Q: The target is an LpdD-like chaperone-like domain-containing protein from Saccharibacillus, and the binder is a 76-residue minibinder.

Target sequence: MARTYTYHSDAAQKEIVVERRDVGRDTLLIVTGGAAHIGAVSTAYMERGEVRVQTCVVPGHREQVLSEPAARRAARLLRRTVTVAMGIHYDGLTRAQIDEISAVVQRKIGERLEEPKN

Starting design: GAREEIERLARRFQEVVERRVRNSPDDDMAILIASAFLRRALERAEEEEDEEAMEELLMDVRDIFETLKRYLLSRA

Structure prediction before any mutation:
Amino acid sequence: MARTYTYHSDAAQKEIVVERRDVGRDTLLIVTGGAAHIGAVSTAYMERGEVRVQTCVVPGHREQVLSEPAARRAARLLRRTVTVAMGIHYDGLTRAQIDEISAVVQRKIGERLEEPKN
Amino acid sequence: GAREEIERLARRFQEVVERRVRNSPDDDMAILIASAFLRRALERAEEEEDEEAMEELLMDVRDIFETLKRYLLSRA
């Protein structure tokens, strides 16, 4: 069995994981769900009071639609450079499951952004 | 104001996403997740009374919309 094949029946129950690692004064967020991988990586940073972002997208993936806004928000809130690496893949999702995944991703990102720094 | 702009951007994004889902639903999962975020943003905008929170929500909506625009241009 290929490790990347995800059987899909209740994919919304598969754990969405948001991991935060501080890198000195900056932050790395890793966001995965289902068949974990990297579809896009966005790095946002403060420059002259403005948030700027650079994004790398693996061909065929579209996670930049999620990683770029997340990185911009995190950099604004934490006032630091933040990289968000994102890979979310489930097969055969219903609309209700997509709604649930969206809510869980946003909630868990928010929770990591509100954690006290070390 | 910010609420009206959120409604405009979210509605336009929903229309674009709905068209794309019909064509490639499994390939567009990240876009579908972003669409769900925008629907929730509309619900939040209806109930949000804090002006600062509303402006932060608008920033998030704009970020997603601008990212979608760039994605669409890269496929033209």
């Amino acid at each position: 069995m290929a490790r990347t094949y995800t059987y899909h029946s209740d994919a919304a129950q598969k754990e969405i994981v948001v991991e935060r690692r501080d890198v000195g004064r900056d932050t790395l967020l890793i966001v995965t769900g289902g068949a974990a991988h990297i579809g896009a990586v966005s790095t946002a940073y403060m420059e002259r009071g403005e948030v700027r972002v650079q994004t790398c997208v693996v061909p065929g993936h579209r996670e930049q639609v999620l990683s770029e806004p997340a990185a911009r928000r995190a950099a604004r809130l934490l006032r630091r450079t933040v990289t968000v690496a994102m890979g979310i893949h489930y097969d055969g999702l219903t609309r209700a499951q997509i709604d649930e995944i969206s809510a869980v991703v946003q909630r868990k990102i928010g929770e990591r952004l509100e954690e006290p720094k070390n | 104001g910010a609420r009206e702009e959120i409604e405009r951007l979210a509605r336009r994004f929903q229309e674009v996403v709905e068209r794309r889902v019909r064509n490639s639903p499994d390939d567009d999962m990240a876009i579908l997740i972003a669409s769900a975020f925008l629907r929730r943003a509309l619900e939040r905008a209806e109930e949000e009374e804090d002006e600062e929170a509303m402006e932060e929500l608008l920033m998030d909506v704009r970020d997603i919309f601008e990212t979608l625009k760039r994605y669409l241009l890269s496929r033209a």

How does this design sit on the target?

A: All structures and binding effects here are computed, and none is an experimental measurement. The binder uses its second and third helices. Along helix 2, its M29, L32 and I33 cover a largely hydrophobic target patch that includes L66, I88, L93, I98 and I101. Helix 3 lies along the target helix running from R62 to R76. Salt bridges join the binder's D28 to the target's R62, its R39 to D99, and its D60 and D63 to R76.

Q: In binder helix 2, R39 pairs with the target's D99. What does R39→N do?

A: It is predicted to impair binding, and no reliable pose emerges. Asparagine is shorter and neutral, so the likely cost is the salt bridge.

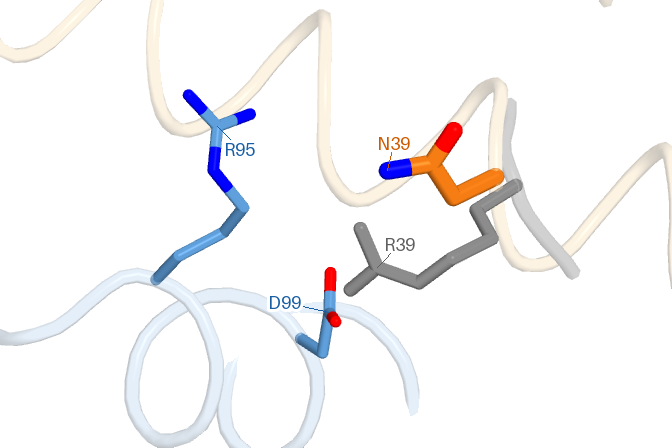
R39→N near the target's R95 and D99, with the old side chain gray, the new one orange and target residues blue. Only one of the repeated predictions is pictured each time, with dashes for its possible hydrogen bonds; only those that persist from model to model count as bonds in the text.

Q: I31, in the same helix, rests against the target's R62. What about I31→A?

A: That is expected to reduce affinity. The variant's placement is uncertain, but a methyl group probably covers too little of the arginine's hydrocarbon stem.

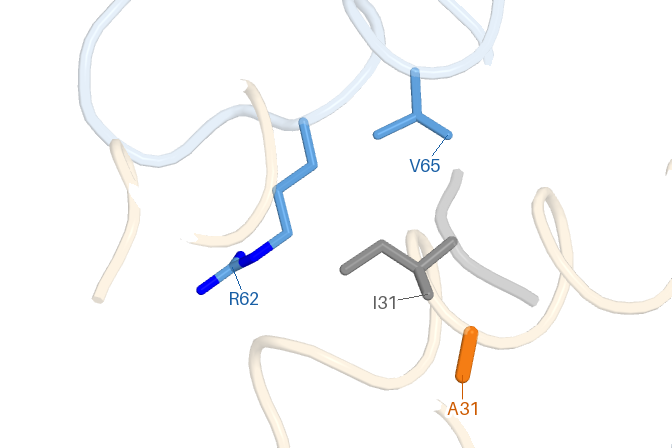
I31→A laid onto the earlier design's pose, with the target's R62 and V65.

Q: And R39→I, putting a hydrophobic residue in place of D99's partner?

A: Predicted binding is reduced, with no dependable pose. Like asparagine, isoleucine cannot offset the aspartate's charge, which may explain both results.

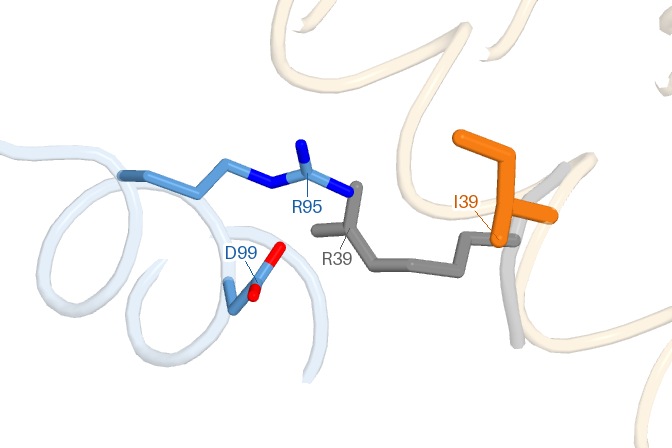
R39→I with the target's R95 and D99.

Q: The binder's D28, in the loop before helix 2, lies against the target's R62 and forms a salt bridge with it. How does D28→Y fare?

A: It is expected to hurt badly, and the complex cannot be modelled with confidence. A bulky neutral ring presumably makes a poor substitute for a small carboxylate beside an arginine.

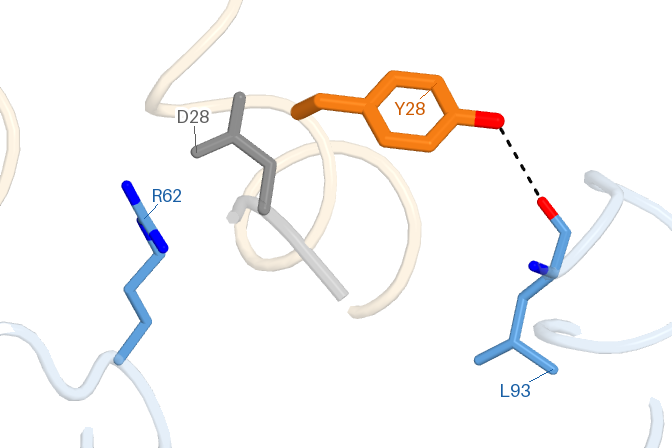
D28→Y with the target's R62 and L93.

Q: I33 in helix 2 touches the target's L66, I88, I101 and S102, with a backbone hydrogen bond to S102. What follows from I33→L?

A: The mutation is predicted to improve binding, and this variant becomes the running best. Leucine keeps those contacts and also reaches the target's I98. Branching one carbon farther from the backbone may fit the patch better, and it generally suits a helix.

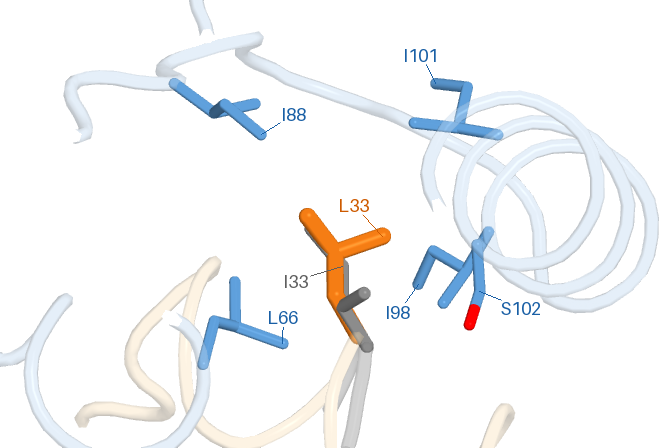
I33→L among the target's L66, I88, I98, I101 and S102.

Q: Its neighbor L32 leans on the target's I98. What happens when L32→R is added?

A: It is expected to enhance affinity greatly, so the running best is now L32→R/I33→L. Arginine still lies against I98 and adds a hydrogen bond to the target's backbone at L93. The likely advantage is a side chain that does two jobs, packing with its stem and bonding with its tip. Nearby, the binder's F37 gains contact with L66 and S102 and its M29 with H89, while L33 lets go of I88.

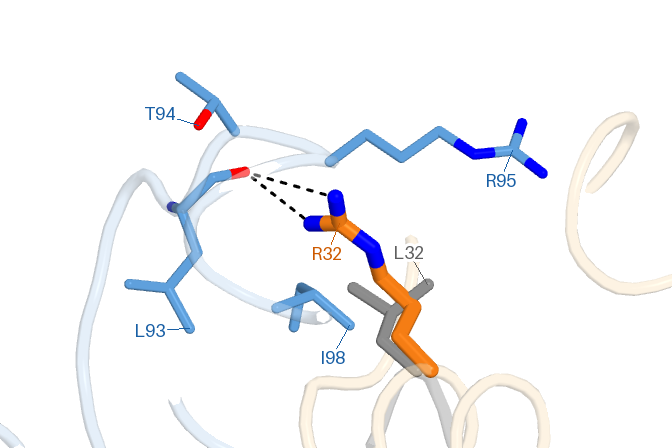
L32→R with the target's L93, T94, R95 and I98.

Q: R44, farther along helix 2, has no persistent contact with the target. What does R44→Q do?

A: Predicted binding is essentially unchanged, and the running best keeps R44. Glutamine makes no lasting contact either, so the position seems to lie outside the interface.

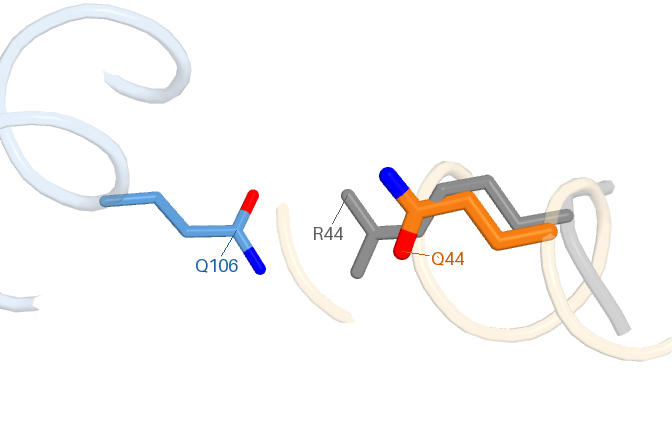
R44→Q with the target's Q106.

Q: In binder helix 3, D63 touches the target's P69 and R72 and pairs with R76. What about D63→E?

A: It is expected to hurt. Glutamate retains the R76 salt bridge and the R72 contact but leaves P69, and the binder's I31 loses touch with R62. The extra methylene may shift the fit, suggesting that length matters here as well as charge.

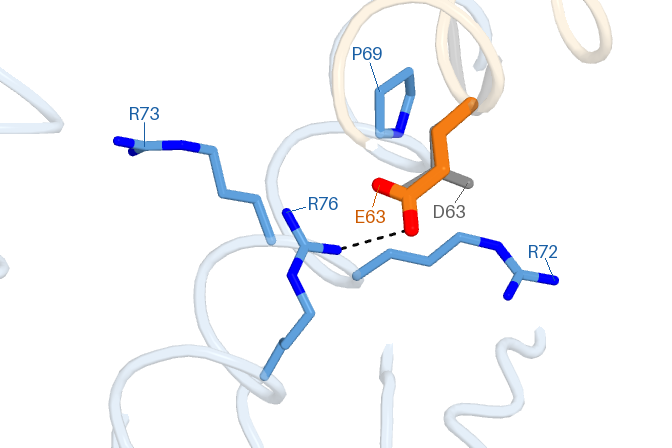
D63→E with the target's P69, R72, R73 and R76.

Q: In the running best, I31 contacts the target's R62 and V65. How does I31→W compare?

A: It is predicted to impair binding severely, leaving no trustworthy pose. Tryptophan may crowd the site. Taken with the alanine result, this points to a space suited to a medium-sized side chain.

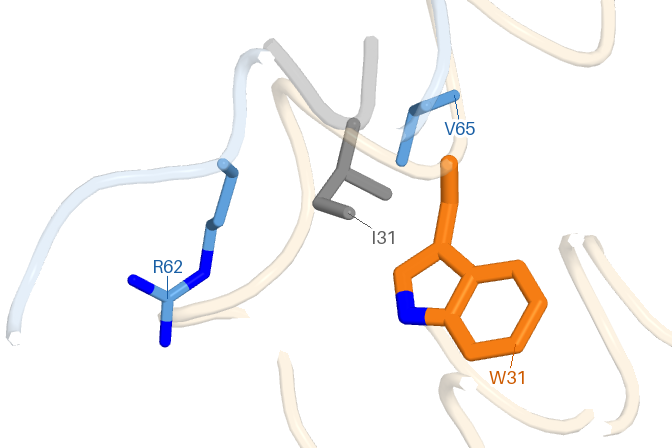
I31→W with the target's R62 and V65.

Q: F37 in helix 2 spans the target's L66, S102, V105 and Q106. What is the effect of F37→I?

A: Predicted binding is improved, and the mutation joins L32→R/I33→L in the running best. Isoleucine touches only S102 and Q106, but the binder's R40 gains a hydrogen bond to S102, and its R39 no longer sits close to the target's like-charged R95. The smaller side chain may let the helix settle more favorably for those arginines.

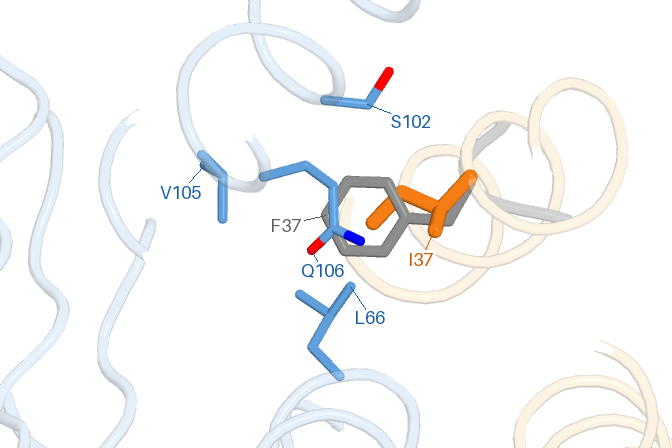
F37→I with the target's L66, S102, V105 and Q106.

Q: Y71 in helix 3 hydrogen-bonds to the target's R62 and lies against R62 and V65. What does Y71→F do?

A: It is expected to reduce affinity sharply. The ring stays on V65, but both interactions with R62 disappear, and the binder's R40 loses its hydrogen bonds to S102 and the D99 backbone. Since only a hydroxyl is removed, that group probably helps hold the whole binder in position.

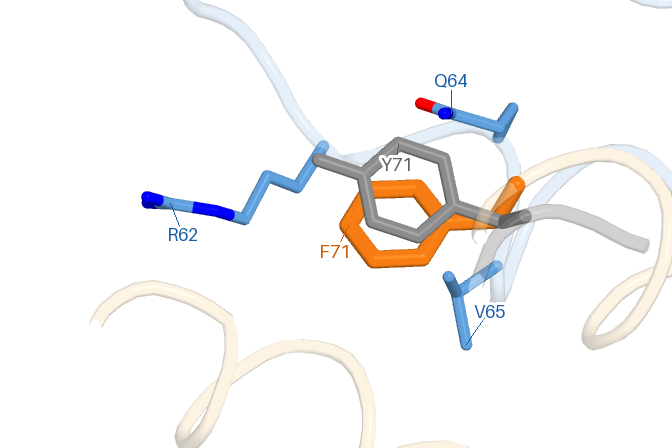
Y71→F with the target's R62, Q64 and V65.

Q: R39 still forms its salt bridge with the target's D99. What about R39→H?

A: Predicted binding is greatly reduced, and the pose is uncertain. Histidine is shorter than arginine and mostly uncharged at neutral pH. As with asparagine and isoleucine, the apparent problem is the lack of a long, positive side chain.

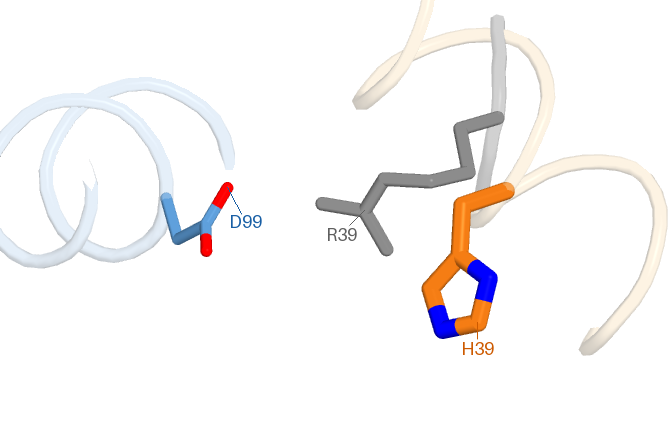
R39→H laid onto the earlier design's pose, with the target's D99.

Q: D60 in helix 3 now touches the target's R73 and pairs with both R73 and R76. How does D60→Y fare?

A: Predicted binding is about the same, so D60 stays. Tyrosine rests on P69 and R73 and hydrogen-bonds to Q106, while the binder's E56 takes up a salt bridge with R73 and touches L77. These gains plausibly balance the lost charge pairs.

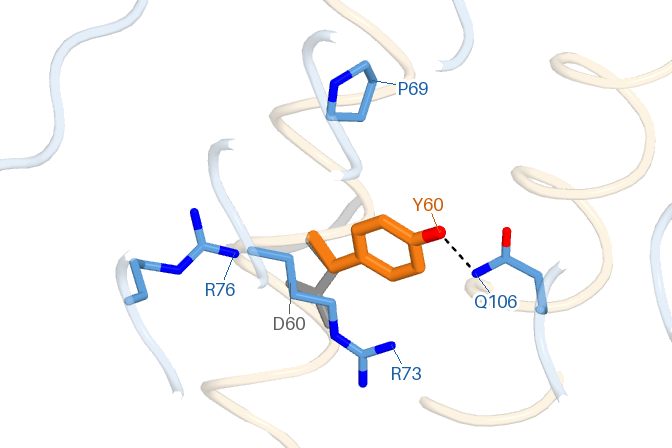
D60→Y with the target's P69, R73, R76 and Q106.

Q: What if Y71, with its hydrogen bond to R62 and its ring against R62 and V65, undergoes Y71→Q?

A: That is predicted to impair binding heavily, and no convincing pose is found. Glutamine can form hydrogen bonds but lacks tyrosine's reach and flat surface. Together with phenylalanine, it suggests that the site needs both ring and hydroxyl.

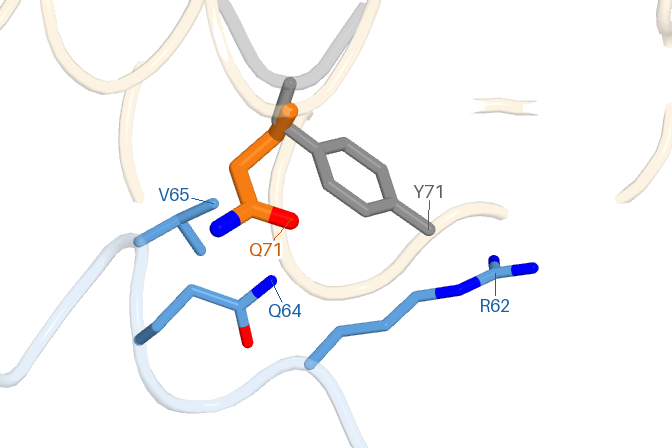
Y71→Q laid onto the earlier design's pose, with the target's R62, Q64 and V65.

Q: Next to it, the binder's R70 forms a salt bridge with the target's E68. What does R70→L do?

A: It is expected to hurt considerably, and the binder's position becomes unclear. Leucine cannot pair with a glutamate, which is the probable cause.

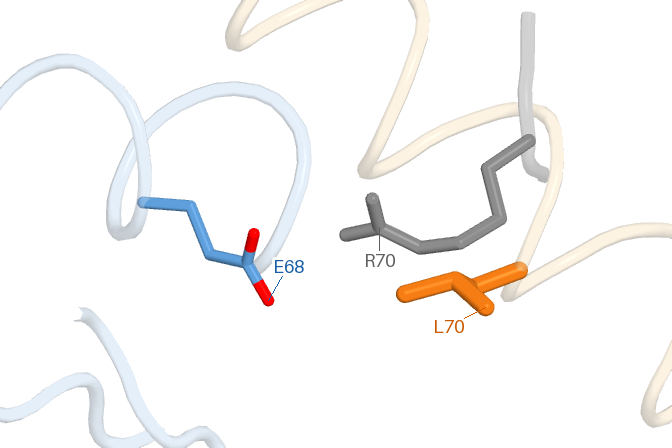
R70→L with the target's E68.

Q: R40 in helix 2 hydrogen-bonds to the target's S102 and D99 backbone and touches A103. What about R40→V?

A: A large reduction in affinity is expected, with no reliable pose. Valine's short side chain has no hydrogen-bond donors, so both links are presumably lost. It is also less suited to a helix.

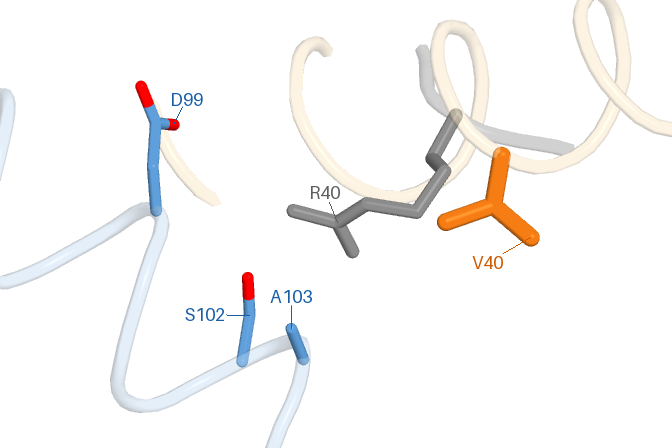
R40→V laid onto the earlier design's pose, with the target's D99, S102 and A103.

Q: Which design comes out best overall?

A: The one carrying L32→R/I33→L/F37→I, all in helix 2. Its predicted binding is greatly improved over the start, and its interface is modelled with confidence.

Final design: GAREEIERLARRFQEVVERRVRNSPDDDMAIRLASAILRRALERAEEEEDEEAMEELLMDVRDIFETLKRYLLSRA

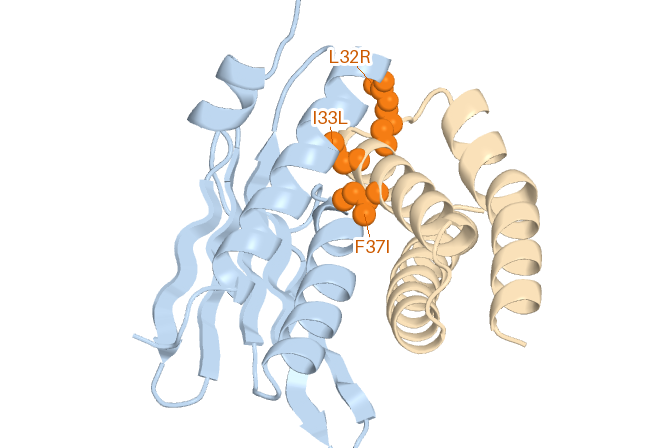
The whole final complex, with the target pale blue, the binder pale orange and side chains that differ from the start as orange spheres.

Q: What does this target want from a binder?

A: The predictions favor moderately sized hydrophobic side chains framed by well-placed polar ones. On the binder, that means isoleucine at 31 against the target's V65, leucine at 33 against L66, I98 and I101, and isoleucine at 37 beside S102 and Q106. M29 covers the target's I88 to Y90 and L93, though no variant tests it.

Arginine is favored at binder position 32 for the target's L93 backbone, at 39 for D99, at 40 for S102 and the D99 backbone, and at 70 for E68. The target's R62 is best met by the binder's D28 and Y71, and its R76 by aspartate at 63. Positions 44 and 60 each tolerate the one substitution tried.

The predictions argue against replacing the arginines at 39, 40 or 70 with shorter neutral residues, putting large rings at 28 or 31, shrinking 31 to alanine, lengthening D63, or giving up the ring or hydroxyl of Y71.